# A nanobody against the strand face of CopZ

An arginine stands out on this face of CopZ, a copper chaperone from Micrococcales, as a long, positively charged side chain among valines, threonines and acidic residues. The binder was a 116-residue nanobody, numbered sequentially like the target. All structures and binding outcomes here were computed, and none came from an assay.

Target sequence, possibly one domain of the protein: MTTVTTLNVTGMTCGHCASAVTSELKALDDVQDVSVELHAGGTSRVAVVSKLPLTEAPLRDAVDEAGYAVESVEVLENAVAAESSAQAPARQATHTLPIVEK

Starting nanobody: QVQLVESGGGLVQPGGRLRLSCAASGFTSPILVMQWYRQSPGTERELVAAIFSSSGKIDYGDSVKGRFTISRDNAKTTVYLEMNSLKPEDTATYYCSAITLYGNYWGRGTQVTVSS

In the starting model, the nanobody's Leu32, Val33 and Leu101 covered a patch that included the target's Val4, Ala47 and Val49, with Leu101 also reaching the target's Arg45. CDR2 lay along the target's Gln32 to Val34.

## CDR3 and the strand face

N104G left the nanobody a stronger predicted binder. In CDR3, Asn104 had only grazed the target's Gln92, and glycine made no steady contact in the shifted pose. The contacts did not explain the gain, though added backbone freedom may have helped. This variant became the working design.

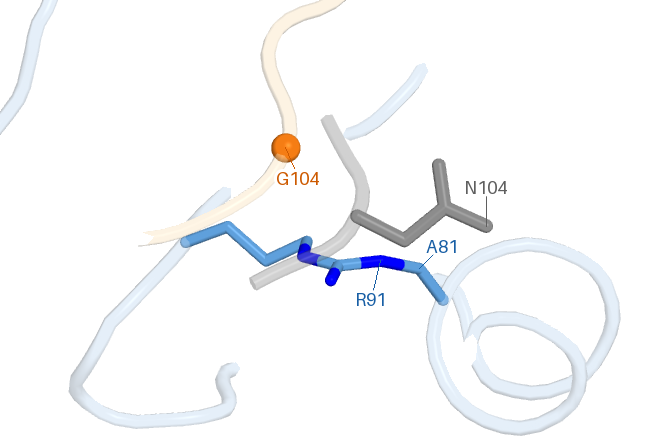
N104G near the target's Ala81 and Arg91, with the old side chain gray, the new one orange and target residues blue. Only one of the repeated predictions is pictured each time, with dashes for its possible hydrogen bonds; only those that persist from model to model count as bonds in the text.

Versus the working design, L101F was predicted to bind about equally well. Leucine had packed on the target's Thr6, Glu37 and Ala47, while the ring covered Ser35, Glu37, Arg45 and Ala47. The nanobody's Tyr102 also gained Arg45, but its Leu32 lost Ala47 and Val49, perhaps cancelling the benefit. The mutation was set aside.

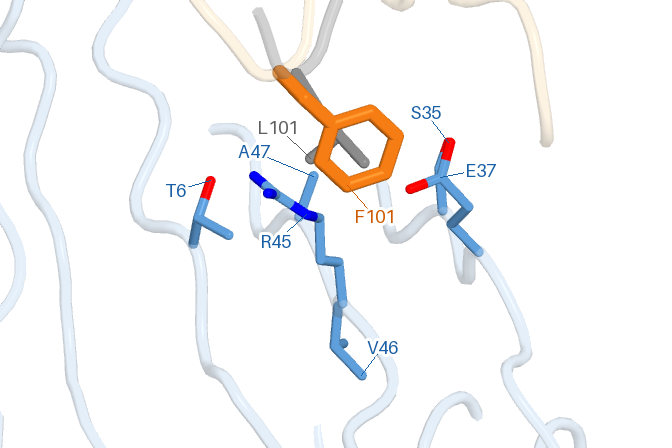
L101F with the target's Thr6, Ser35, Glu37, Arg45 and Ala47.

Following Y102M and Y105I, the modelled complex was about as stable, and neither was kept. Tyr102 had brushed the target's Glu37, Arg45 and Ala90, whereas methionine brushed Leu76. Position 105 had no steady contact either way, so neither tyrosine seemed essential.

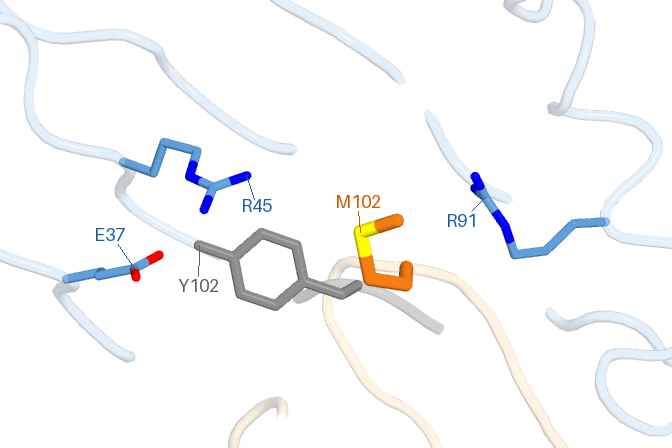
Y102M beside the target's Glu37, Arg45 and Arg91.

## CDR1, CDR2 and their neighbours

L32A left the nanobody a far weaker predicted binder and was dropped. This CDR1 leucine had rested on the target's Val4, Ala47 and Val49, and with alanine no reliable pose emerged. A methyl group was probably too short to cover that hydrophobic patch.

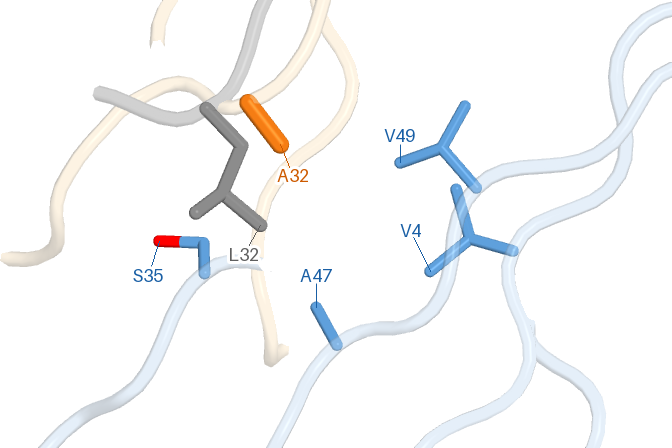
L32A with the target's Val4, Ser35, Ala47 and Val49.

Against the working design, K57Y was predicted to bind worse. Lys57 in CDR2 had lightly touched the target's Val31 and Gln32, and the tyrosine variant could not be placed with confidence. This polar edge may prefer a flexible, positive side chain, so lysine stayed.

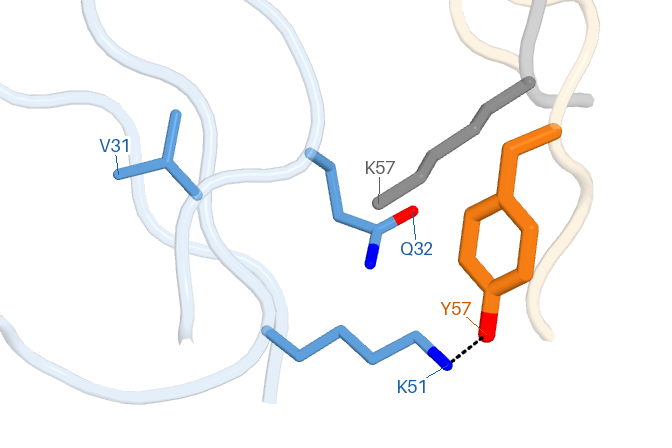
K57Y near the target's Val31, Gln32 and Lys51.

Following Q35S and G104E, the complex was computed to be less stable, and both were discarded. The nanobody's Gln35 had skimmed the target's Thr2 and Asn78, while Gly104 had no steady partner. With no dependable pose, the shorter side chain at 35 and the new acid at 104 remained equally plausible causes.

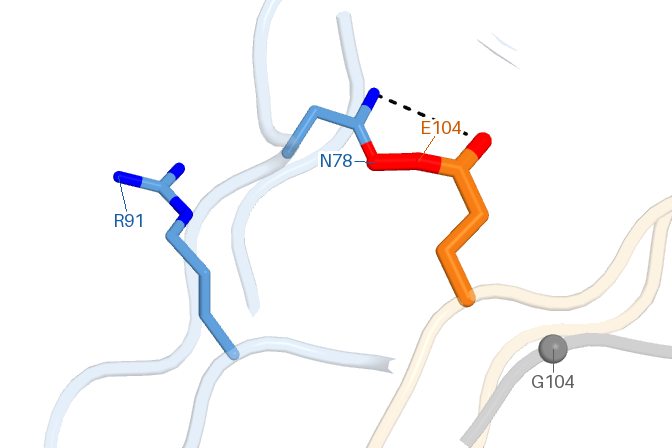
G104E near the target's Asn78 and Arg91.

P30M with D59L left an about equally good binder in the predictions and was not adopted. In CDR1, proline had grazed the target's Glu37, whereas methionine packed along Ser35, Val36 and Glu37. In CDR2, leucine gave up Asp59's salt bridge to the target's Lys51 and merely brushed Gln32. The new packing, including Tyr37 and Ile99 on the target's Val80, may have offset that loss.

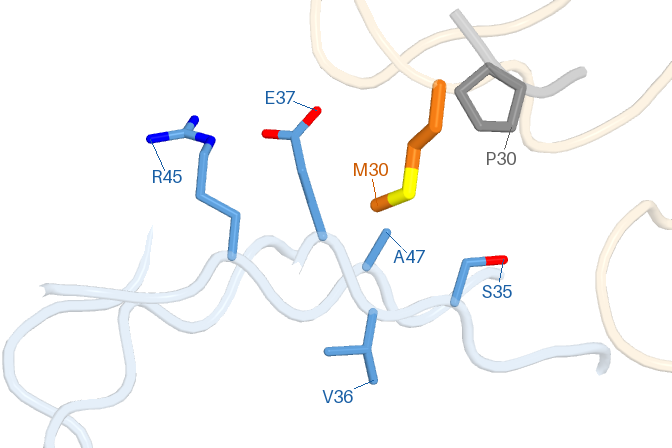
P30M with the target's Ser35, Val36 and Glu37.

Compared with the working design, P30G with L32R was predicted to bind far worse and was rejected. Pro30's light touch on the target's Glu37 and Leu32's hydrophobic packing gave way to an uncertain pose. Glycine may have loosened CDR1, and arginine would put a charge against valines. The pair was not separated, though L32A had already shown position 32 to be sensitive.

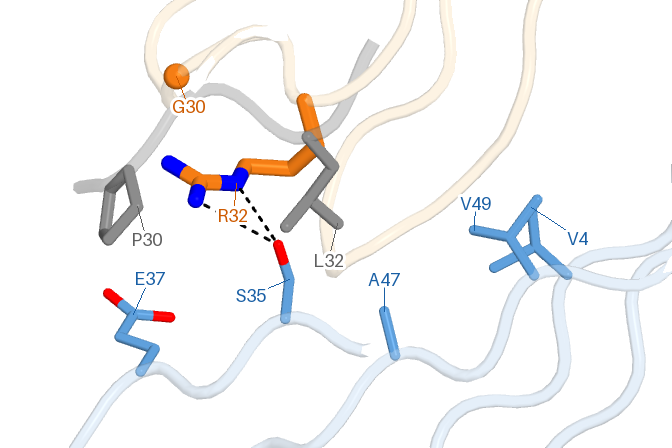
L32R and P30G with the target's Val4, Glu37, Ala47 and Val49.

## The loops around the target's Gln32 and Arg45

Following K57R and L101F, the modelled complex was more stable, and both entered the working design. Arg57 packed on the target's Gln32, which lysine had only grazed. Phe101 kept leucine's contacts and added Arg45, whose flat guanidinium group can suit an aromatic ring. The nanobody's Asp59 traded its salt bridge for a hydrogen bond to Gln32, and its Tyr37 and Ile99 reached the target's Val80. Since L101F alone had been neutral, the gain probably needed Arg57, by itself or in combination.

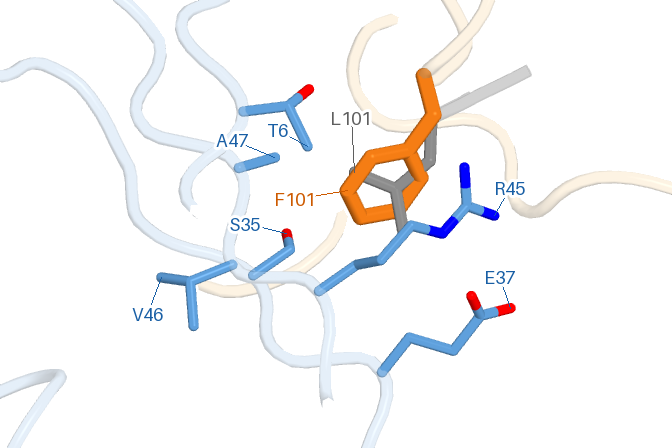
L101F among the target's Thr6, Ser35, Glu37, Arg45 and Ala47.

Y102K left predicted binding about as strong and was not retained. Tyr102 had by now been packing on and hydrogen bonding to the target's Arg45, whereas lysine only brushed Leu76. The contacts did not explain why that loss cost so little.

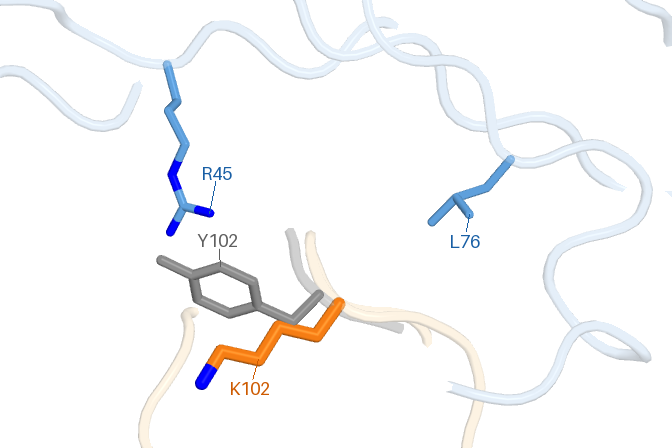
Y102K with the target's Arg45 and Leu76.

Versus the working design, D59S with Y102P was predicted to bind far worse, and both were dropped. Asp59 had hydrogen bonded to the target's Gln32 and Tyr102 to Arg45, but the variant had no convincing pose. Both positions had tolerated other mutations, so proline's constraint on the CDR3 backbone was a plausible, unproven cause.

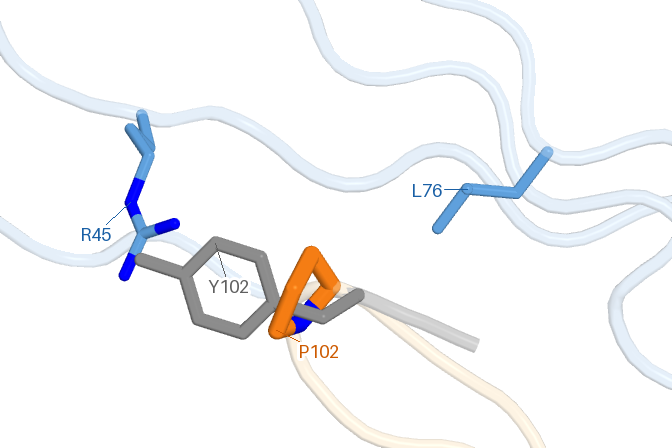
Y102P near the target's Arg45 and Leu76.

Following F52I and Y105F, the complex was computed to be less stable, and neither was kept. In CDR2, isoleucine met the same target residues as Phe52, namely Gln32, Asp33 and Val49. Position 105 still only skimmed the region around the target's Ala81. The pose moved, however, and despite gains elsewhere the nanobody's Leu32 lost Val4 and Ala47, and its Tyr37 lost Val80. Either mutation could have caused that shift.

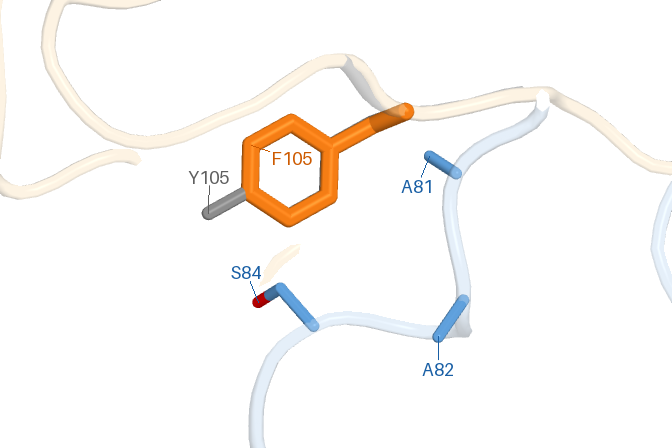
Y105F near the target's Ala81, Ala82 and Ser84, with the old binder laid onto the new pose.

S54A with G103R left the nanobody a stronger predicted binder and gave the next working design. In CDR2, Ala54 kept serine's backbone hydrogen bond to the target's Asp33 and its packing on Ser35, but lost the bond to Val34's backbone. In CDR3, Arg103 only brushed the target's Leu76, much as glycine had. The pose shifted, but the contacts gave no clear reason to credit either mutation.

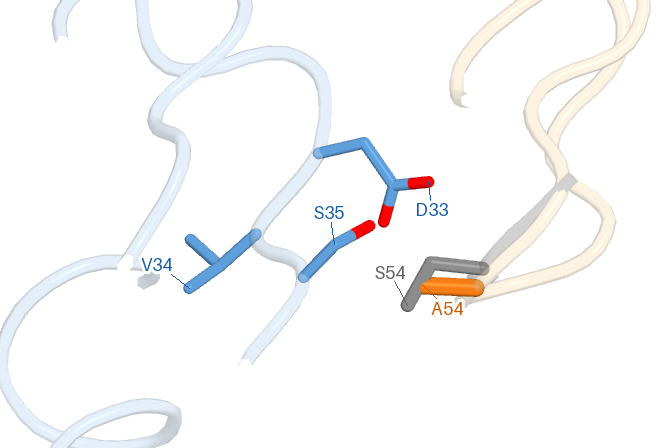
S54A beside the target's Asp33, Val34 and Ser35.

## The target's N-terminus and strand edges

Against the working design, S97G was predicted to bind worse, so serine stayed. Ser97 had grazed the target's Val80, glycine had no steady contact, and the nanobody's Leu32 slipped off Val49. Serine may have mattered more for steadying the base of CDR3 than for touching the target.

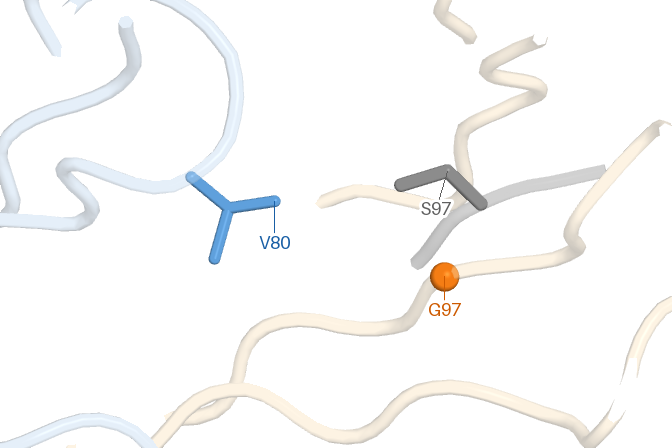
S97G near the target's Val80.

Following I99F, the modelled complex was more stable, and the mutation was carried forward. In CDR3, isoleucine had packed on the target's Thr2, Ala79 and Val80, whereas the larger ring spanned Val4 and Leu76. The nanobody's Gln35 now packed on Thr2, and its framework Tyr37 packed on Met1 and hydrogen bonded to Thr2's backbone. Leu32 lost Val4, Ala47 and Val49, suggesting that the ring and the N-terminal contacts had taken over its anchoring role.

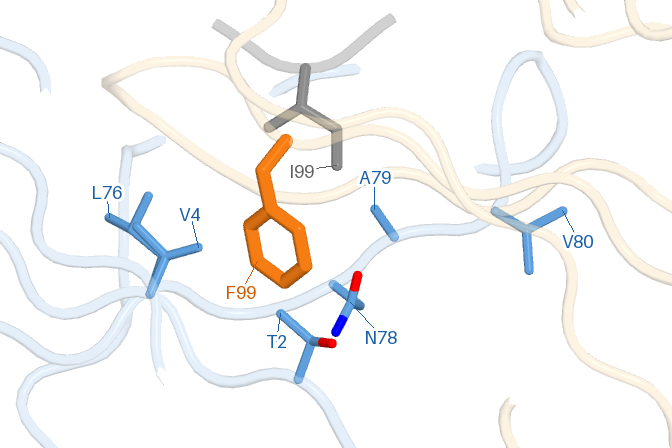
I99F with the target's Thr2, Val4, Leu76, Ala79 and Val80.

A54H with F101L left a far weaker predicted binder and was discarded. Histidine lost Ala54's backbone bond to the target's Asp33, as did the neighbouring Ser55, perhaps through crowding. Leu101 made backbone bonds to the target's Thr6 and Arg45 but lost the ring's packing on Ser35, Val36 and Arg45. Either loss could have dominated.

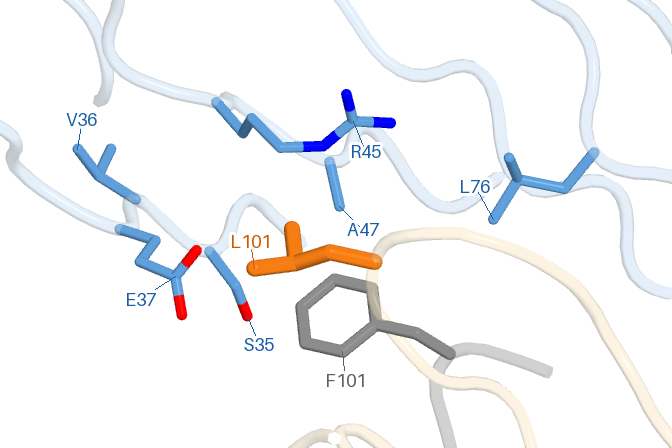
F101L with the target's Ser35, Val36, Glu37, Arg45 and Ala47.

Versus the working design, Q35D with G104N was predicted to bind worse, and neither was adopted. Asp35 kept glutamine's hydrogen bond to the target's Thr2 but not its packing. Gly104 had by now paired backbone to backbone with the target's Glu77 and Ala79, and asparagine replaced that pairing with a bond to Asn78.

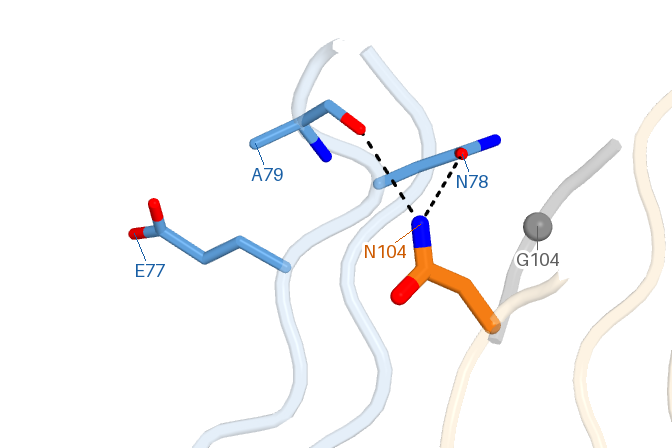
G104N beside the target's Glu77, Asn78 and Ala79.

Following G104N alone, the complex was computed to be far less stable, so glycine remained. The same backbone pairing gave way to a bond with the target's Asn78, and the nanobody's Tyr102 lost its packing on Glu37. A side chain here probably obstructed close approach to the strand. The milder result with Q35D suggested some compensation, which the contacts did not clearly explain.

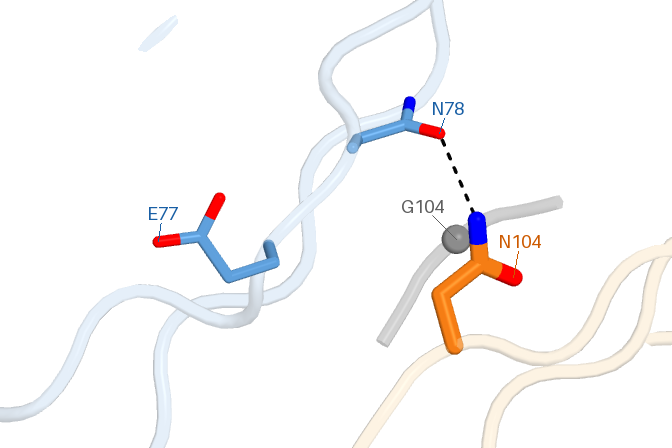
G104N with the target's Glu77 and Asn78.

## The interface as a whole

The best design carried S54A, K57R, I99F, L101F, G103R and N104G. It was predicted to bind far better than the start, with moderate confidence in the modelled interface.

Its sequence: QVQLVESGGGLVQPGGRLRLSCAASGFTSPILVMQWYRQSPGTERELVAAIFSASGRIDYGDSVKGRFTISRDNAKTTVYLEMNSLKPEDTATYYCSAFTFYRGYWGRGTQVTVSS

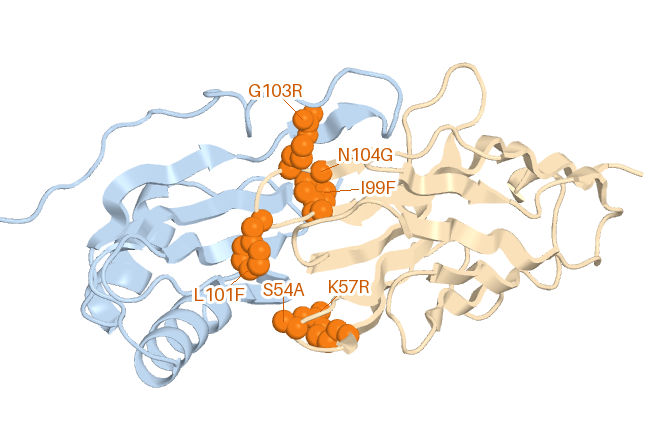
The final complex, with the target pale blue, the nanobody pale orange and side chains that differ from the start as orange spheres.

The predictions favored an aromatic ring at nanobody position 99, over the target's Val4 and Leu76. They also favored glycine at 104, which, with the framework's Trp106, paired backbones along the target's Glu77 to Ala81. Phe101 covered the target's strands from Ser35 to Ala47, Arg45 included, though it improved binding predictions only alongside Arg57. The nanobody's Gln35 and Tyr37 held the target's N-terminus. In CDR2, the favored arrangement had Phe52 on the target's Val49, small residues at 54 and 55 bonding to Asp33, and arginine at 57.

The predictions argued against asparagine at nanobody position 104, glycine at 97, tyrosine at 57 and shortening Leu32 while it anchored the valine patch. Arg32, His54 and Pro102 were also suspect, but each was seen only with a second mutation.